Fitting a nanobody to a Clostridium DUF4829 protein

A leucine on one of the target's strands touched all three binding loops (CDRs) of the starting nanobody. Around it lay other hydrophobic side chains, bordered by arginines, a lysine and glutamates. The target was a DUF4829 domain-containing protein from an unclassified Clostridium, possibly just one domain of it, and the binder was a 116-residue nanobody.

Target sequence: MKKLISILISIFLLGNVIYYKHNINMCKDMNYAVNRFFTEGIFNKYKLYKIDSKNVYFSNGEISFLKISGISYNSPYREVTYRVLVKKDSKGIWKIERVYEDNAFEK

Starting nanobody: EVQLVESGGGLVQAGGSLRLSCAASGSISGIYVGGWYRQAPGKQRVVVASIWDDGSTRYSNSVKGRFTISRDNAKNTVYLQMNSLKPEDTAVYYCWLFDDDLNFYWGQGTQVTVSS

In silico complex, binder last:
Amino acid sequence: MKKLISILISIFLLGNVIYYKHNINMCKDMNYAVNRFFTEGIFNKYKLYKIDSKNVYFSNGEISFLKISGISYNSPYREVTYRVLVKKDSKGIWKIERVYEDNAFEK
Amino acid sequence: EVQLVESGGGLVQAGGSLRLSCAASGSISGIYVGGWYRQAPGKQRVVVASIWDDGSTRYSNSVKGRFTISRDNAKNTVYLQMNSLKPEDTAVYYCWLFDDDLNFYWGQGTQVTVSS
Repeated sequence: MKKLISILISIFLLGNVIYYKHNINMCKDMNYAVNRFFTEGIFNKYKLYKIDSKNVYFSNGEISFLKISGISYNSPYREVTYRVLVKKDSKGIWKIERVYEDNAFEK
Repeated sequence: EVQLVESGGGLVQAGGSLRLSCAASGSISGIYVGGWYRQAPGKQRVVVASIWDDGSTRYSNSVKGRFTISRDNAKNTVYLQMNSLKPEDTAVYYCWLFDDDLNFYWGQGTQVTVSS
């Protein structure tokens, strides 16, 4: 009984490690990393119901700058546009570096 | 409206040095991240260096140890000190920058030519 429980716990832990590594590796795709950031998380103040538009304005392989639009999941539940800078780390993983809410016009 | 103006390019012999400057033509909220890329005729553009608001820097392997990127926050200016120049450094060098509000600015480029 204790041997079987220990084996099951080990399989569960290994499965979680494999799943976690897979999700991090998926962020080698910039689109995956951006989509995940704006559509997932229960405490995500930038969360959107869906991404209505995504436009890349600058990319040099180490950073990318995008404008992301959609209806905010948070009050006041309106269309928002974010200016987003993403940065690729030394392992090739894309992460959101900075998000700035657009003021309804382009500077 | 606001644009970046590059200066300091020119012709130099191999082993020589140049200092490029990149300044905004108007008011910006500050430099969040800025950098340089270069493009030789008929070739793809190549990342050279970047500098971030915390002072951290990144360099391509081809320029590490020879080039130094720096910034002057009072002048909203980014610099590229290029030492030990080689003919393969010959290119048009372009400056780019994001301000603290993530507005994007770029320049028209400055020619750097390194003779053997």

All structures and binding outcomes here were computed, and none was tested by experiment. Positions run sequentially along each chain, without antibody numbering. Every swap was made in the binder and judged against the baseline, the best design up to that point.

Round 1 swapped N to Y at position 103 in CDR3, where the asparagine only grazed the target's R83. With this swap, predicted affinity slipped. The tyrosine lay against the target's R83 and K107, and binder D53 and D100 gained polar contacts, but binder D101 lost its packing on target Y100 and binder L102 left target V84. The bulky ring may have bought its contacts by unsettling its neighbours. It was dropped.

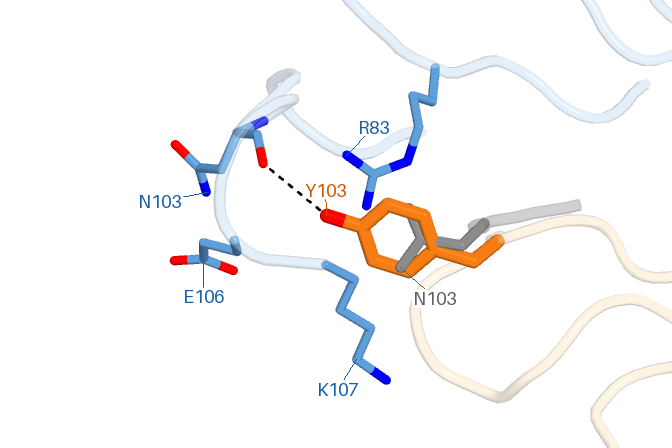
N to Y at position 103 near target R83, N103, E106 and K107, with the old side chain gray, the new one orange and target residues blue. The close-ups each come from a single predicted structure, whose polar contacts are dashed; a bond that most other predictions lack is treated as absent in the text.

Round 2 swapped D to G at position 100 in CDR3, where the aspartate's backbone hydrogen-bonded to the target's R98. The mutant showed diminished binding in the model and was discarded. The hydrogen bond survived, so the contacts did not explain the loss. Glycine may have loosened the loop, or a negative charge near the arginine may have been missed.

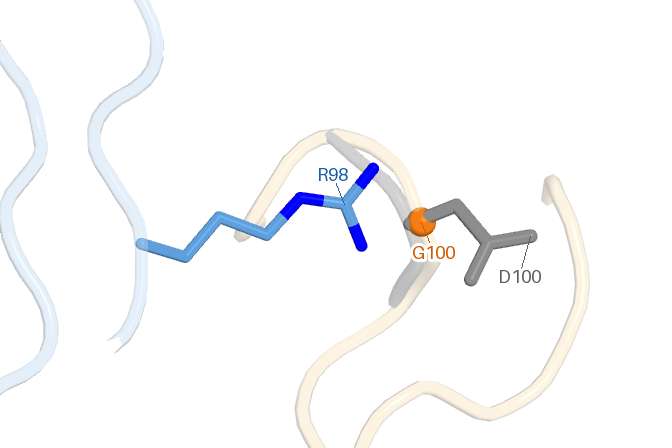
D to G at position 100, beside target R98.

Round 3 swapped L to V at position 102 in CDR3. The leucine rested against the target's R83, V84, L85, R98 and Y100. Checked in silico, this looked like an upgrade, and it became the baseline. Valine gave up V84 and L85 but reached target F65 and added a backbone hydrogen bond to R83. Binder F104 also reached F65, while binder W52 left L85. The shorter, beta-branched residue favors an extended backbone and probably let the loop settle against the target's strand.

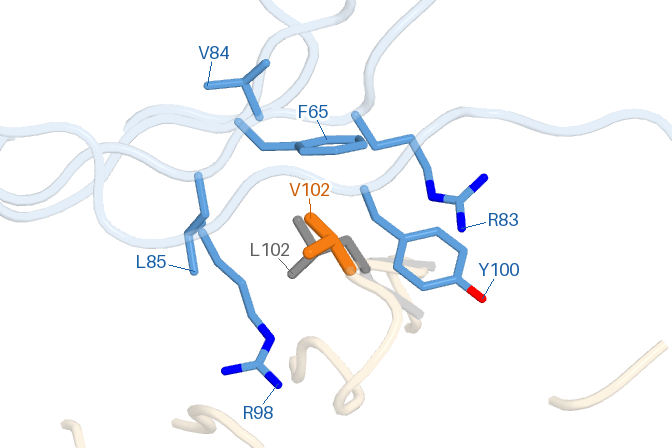
L to V at position 102, among target F65, R83, V84, L85, R98 and Y100.

Round 4 swapped N to E at position 103, again replacing the asparagine that brushed target R83. Relative to the baseline, this weakened the predicted association, and it was not kept. Yet the glutamate packed against R83 and formed a salt bridge with it. An exposed ion pair may barely repay the cost of shedding water, though the contacts gave no clear reason for a loss.

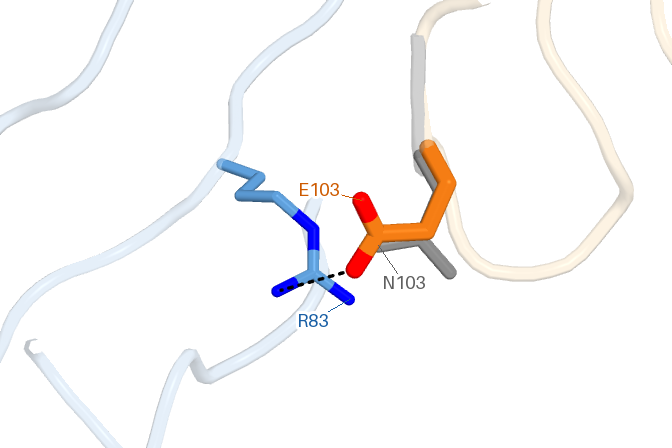
N to E at position 103, beside target R83.

Round 5 swapped the same lightly engaged residue, N to R at position 103. Modelled affinity held about level, so the baseline stood. The arginine formed a salt bridge with target E106 and a hydrogen bond to the backbone of target K107, but it also lay against the like-charged R83. Attraction and repulsion may have cancelled.

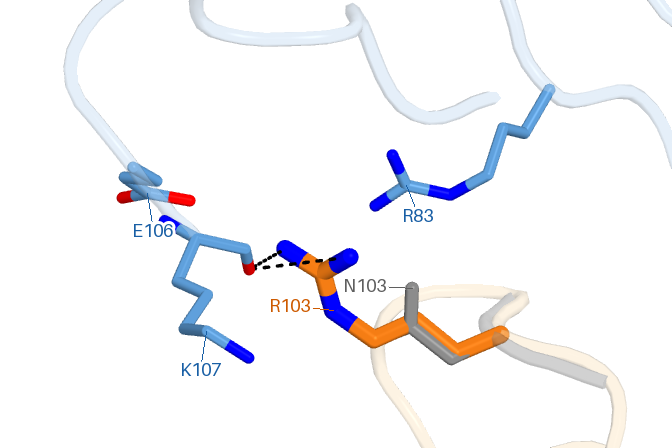
N to R at position 103, with target R83, E106 and K107.

Round 6 combined W to I at position 52 in CDR2 with D to E at position 101 in CDR3. The tryptophan covered the target's I63, K87 and E97, while the aspartate touched target Y100 and hydrogen-bonded through its backbone to target R83. Predicted binding was greatly diminished, and the pair was discarded. No reliable pose emerged. Losing the broad indole ring was a plausible cause, but the two effects could not be separated.

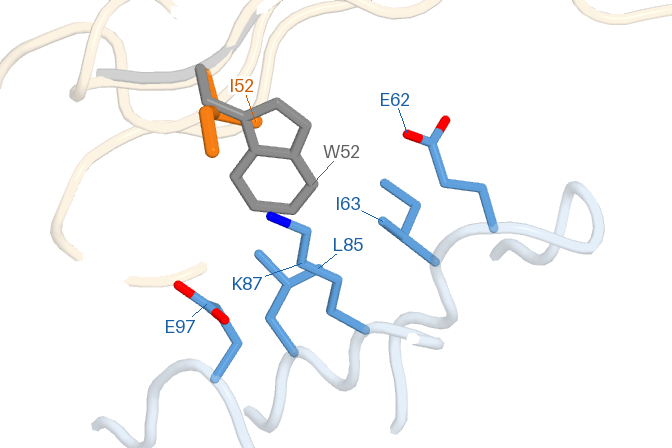
W to I at position 52, laid onto the earlier design's pose near target E62, I63, L85, K87 and E97.

Round 7 combined R to N at position 58 in CDR2 with N to R at position 103. Binder R58 packed and formed a salt bridge with target E62 and hydrogen-bonded to the backbone of target K88, but sat close to the positive K87. Binder N103 hardly met target R83. In silico the pair looked like an upgrade, and both swaps entered the baseline. The new N58 touched and hydrogen-bonded to E62, while R103 lay against R83. Since R103 alone had changed little, the gain probably involved position 58, although that swap was never tested alone. Asparagine may have helped by keeping a partner for E62 without crowding K87 with positive charge.

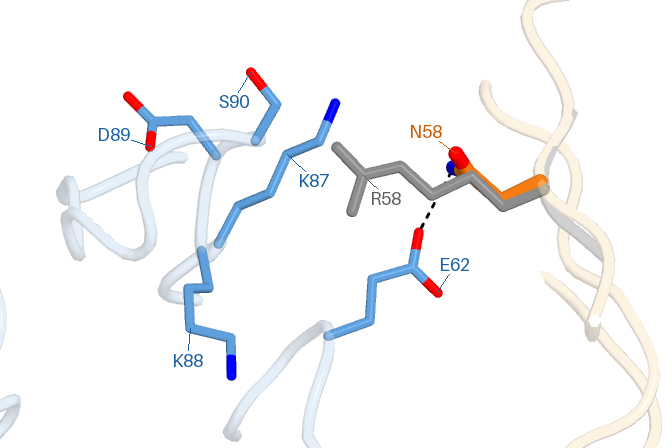
R to N at position 58, near target E62, K87, K88, D89 and S90.

Round 8 made two CDR2 swaps, S to G at position 50 and W to F at position 52. In this baseline both old residues hydrogen-bonded to target E62, and the tryptophan still covered target I63, K87 and E97. The swaps severely weakened the computed association and were dropped. The model could not place the binder with confidence. Neither new side chain could donate a hydrogen bond, so E62 may have been left short of partners, though neither swap could be blamed individually.

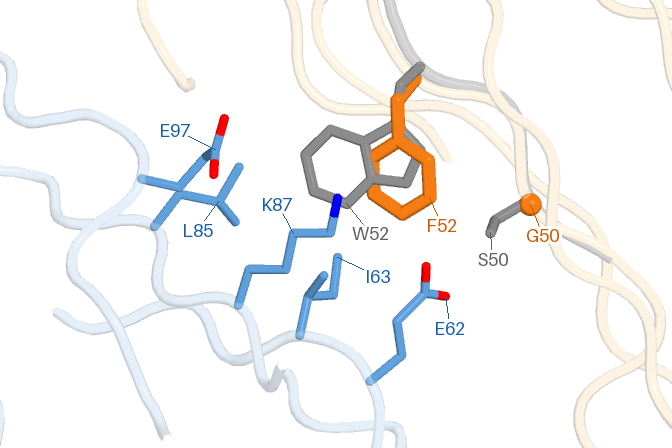
W to F at position 52 and S to G at position 50, laid onto the earlier design's pose near target E62, I63, L85, K87 and E97.

Round 9 swapped F to I at position 98 in CDR3, where the ring touched the target's F58, I63, F65 and L85. With isoleucine there, predicted affinity climbed, giving a new baseline. Isoleucine kept only the L85 contact, but binder V102 now reached target V84 and L85, while binder N58 stopped packing on target E62. The smaller side chain probably let the rest of CDR3 sit closer. A residue that touches many neighbours can still be too large for its space.

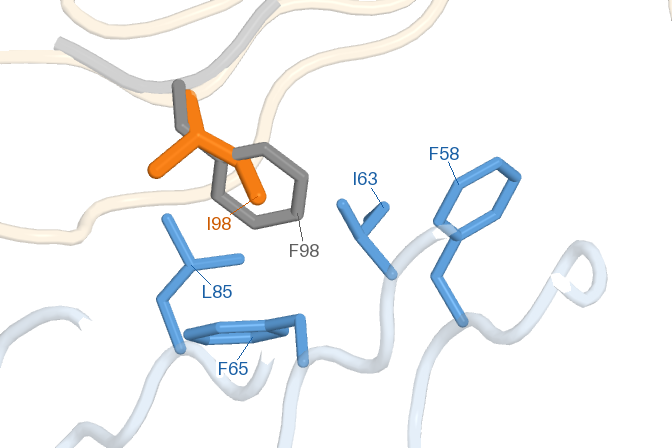
F to I at position 98, among target F58, I63, F65 and L85.

Round 10 swapped D to E at position 100, whose backbone still bonded to target R98. The mutant's modelled binding was essentially preserved, and aspartate stayed. Glutamate kept that bond and added a salt bridge to R98, and binder W52 regained target L85. Taken with the glycine result, this suggested that either acid would serve and that the extra ion pair was worth little.

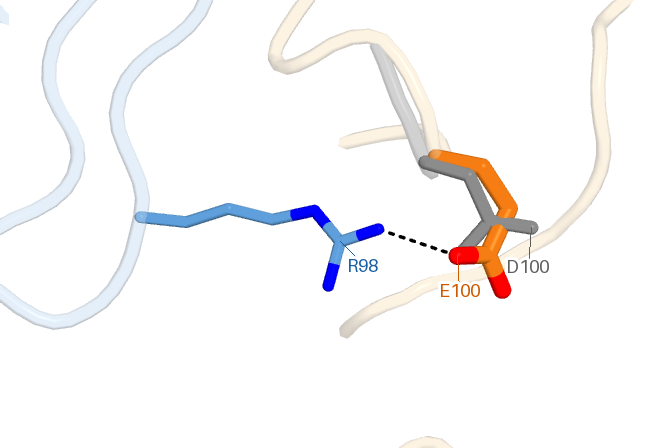
D to E at position 100, beside target R98.

Round 11 combined Y to R at position 32 in CDR1 with I to L at position 98. The tyrosine lay against the target's L85, E97 and R98 and hydrogen-bonded to E97, and the isoleucine also touched L85. Checked in silico, this looked like a major downgrade, and it was discarded. No trustworthy pose was found. Arginine might have been repelled by target R98, or leucine might have fitted poorly, but both swaps disturbed partners of L85 and their effects were entangled.

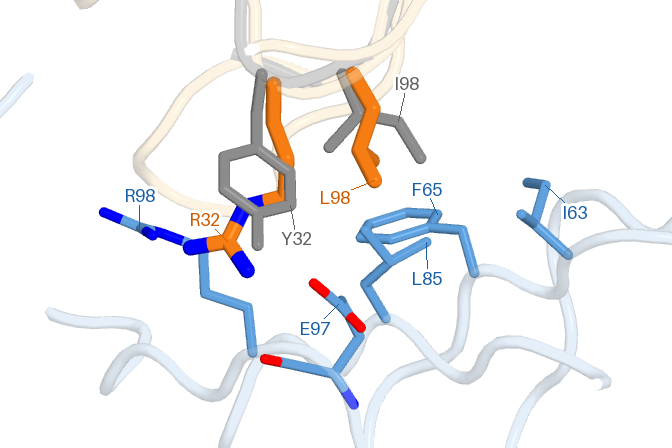
Y to R at position 32 and I to L at position 98, laid onto the earlier design's pose near target I63, F65, L85, E97 and R98.

Round 12 swapped N to L at position 58, where the asparagine hydrogen-bonded to target E62. Against the baseline, this weakened the predicted association, so asparagine remained. Leucine touched E62 but could not hydrogen-bond to it. The position apparently needed polarity as well as freedom from positive charge.

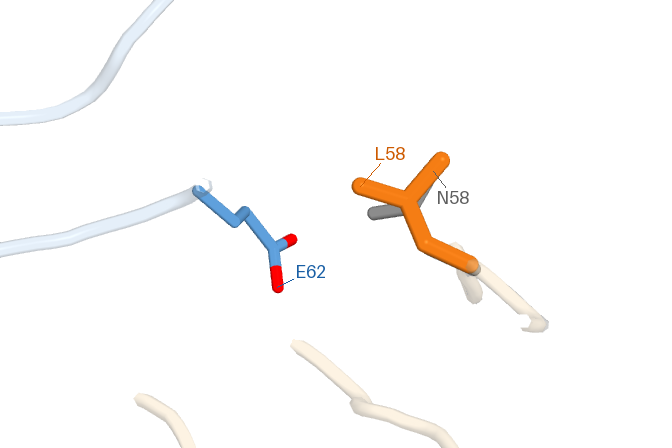
N to L at position 58, beside target E62.

Round 13 combined G to A at position 34 in CDR1 with D to N at position 101. The glycine had no lasting contact with the target, and the aspartate touched target Y100 and made its backbone bond to target R83. Computed affinity was about unchanged, and the baseline stood. Alanine stayed clear of the target, and asparagine reproduced both of the aspartate's contacts, as might be expected from their similar shapes.

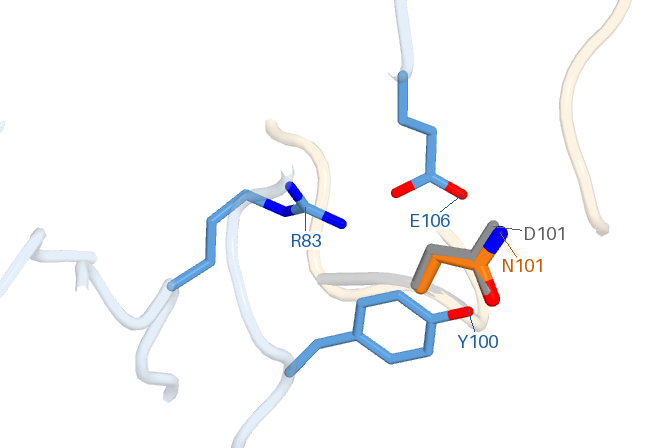
D to N at position 101, near target R83, Y100 and E106.

Round 14 swapped W to M at position 96 in CDR3, where the tryptophan packed against the target's F58 and I63. The mutant's predicted binding fell sharply, and it was dropped. Methionine made no stable contact, the pose shifted, and binder S50, W52 and N58 all lost their hydrogen bonds to target E62. The rigid ring seemed to be an anchor that also held CDR2 in position, a job a thin, flexible chain could not do.

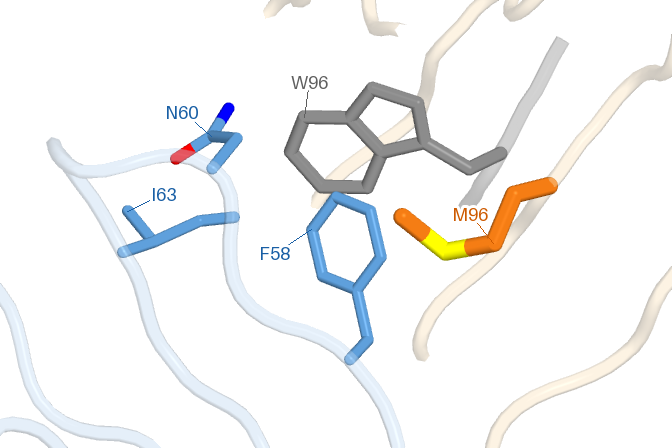
W to M at position 96, near target F58, N60 and I63.

Round 15 swapped D to N at position 101 on its own, replacing the aspartate that met target R83 and Y100. In silico it looked like a wash and was not adopted. Both contacts persisted, although binder V102 lost touch with target L85. The negative charge here appeared dispensable, consistent with a hydrogen bond made by the backbone.

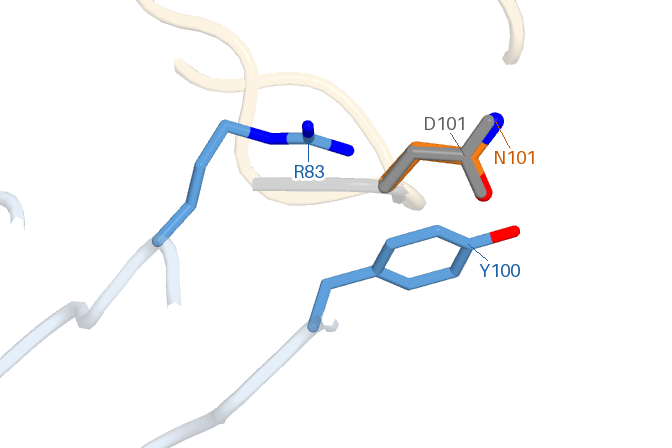
D to N at position 101, with target R83 and Y100.

Round 16 swapped S to T at position 56 in CDR2, where the serine made no regular contact with the target. This did not appreciably alter the modelled association, and serine stayed. Threonine was also out of contact, so its extra methyl presumably had nothing to act on.

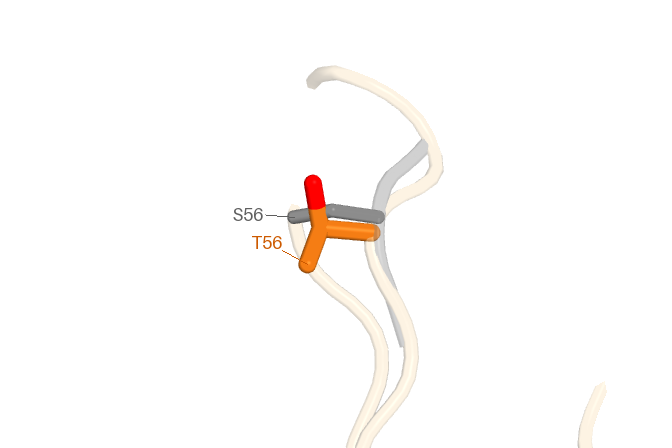
S to T at position 56, with no target residue close enough to draw.

Round 17 swapped D to S at position 54, another CDR2 residue with no steady partner on the target. Predicted affinity was roughly preserved, leaving the baseline as it was. Serine found no partner either, suggesting that the charge here mattered little.

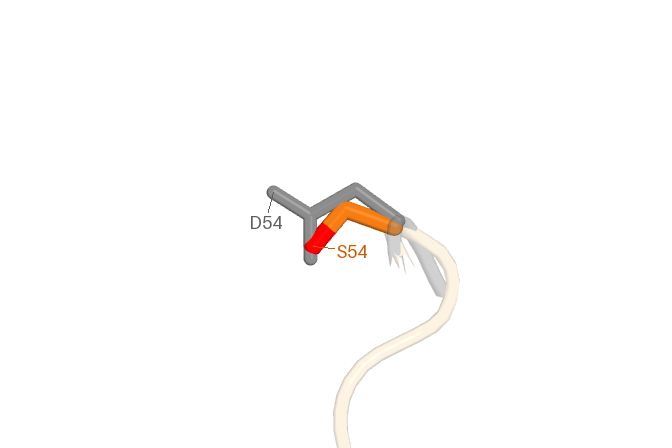
D to S at position 54, with no target residue near enough to be shown.

Round 18 combined D to P at position 101 with R to E at position 103. The aspartate had its backbone bond to target R83 and its contact with target Y100, while the arginine lay against R83. The mutant's computed binding was much diminished, and it was discarded. Proline still touched Y100 but lost the bond to R83. Binder E103 and D100 formed salt bridges with target R83 and R98 respectively, yet D100 lost its backbone bond to R98, binder W52 its bond to target E62, and binder V102 its contact with target V84. Proline restricts the backbone and has no amide hydrogen, so it may have distorted the loop, but glutamate at 103 had also hurt on its own earlier and could have shared the blame.

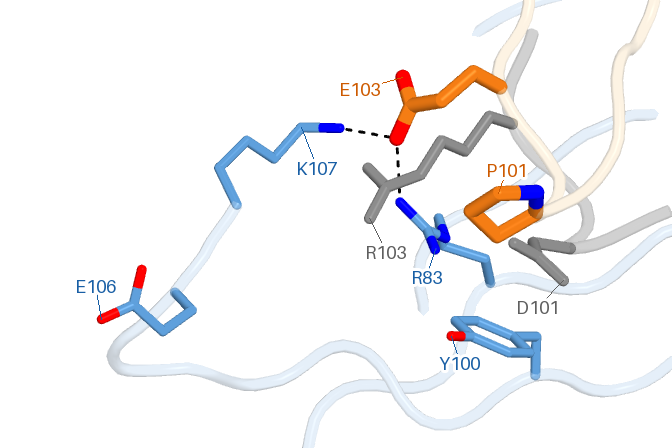
R to E at position 103 and D to P at position 101, near target R83, Y100, E106 and K107.

The best design overall came from round 9 and carried R to N at position 58, F to I at position 98, L to V at position 102 and N to R at position 103. It was predicted to bind far better than the start, with moderate confidence in the modelled interface.

Final nanobody: EVQLVESGGGLVQAGGSLRLSCAASGSISGIYVGGWYRQAPGKQRVVVASIWDDGSTNYSNSVKGRFTISRDNAKNTVYLQMNSLKPEDTAVYYCWLIDDDVRFYWGQGTQVTVSS

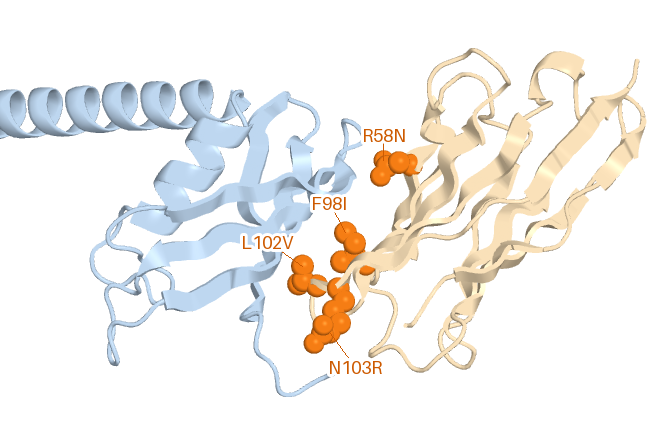
The whole final complex, with the target pale blue, the binder pale orange and side chains that differ from the start as orange spheres.

On the target's hydrophobic strands, the predictions favored one large anchor with compact neighbours. Binder W96 covered target F58 and I63, supported by binder F104 on F58 and F65, while the smaller, beta-branched I98 and V102 fitted around target L85. At target E62 they favored neutral hydrogen-bond donors, supplied by binder S50, W52 and N58. Binder W52, and Y32 against target L85, E97 and R98, looked worth keeping, although each was only ever replaced alongside another swap.

Along the target's R83 and R98, the predictions favored intact backbone hydrogen bonds from binder positions 100 to 102, with an acid at 100, aspartate or asparagine at 101, and asparagine or arginine at 103. They disfavored methionine in place of the anchor at 96, leucine at 58, glycine at 100, tyrosine or glutamate at 103 and, less certainly, proline at 101. Added salt bridges never brought a predicted gain, whereas the improved designs had closer CDR3 packing or a neutral partner for E62.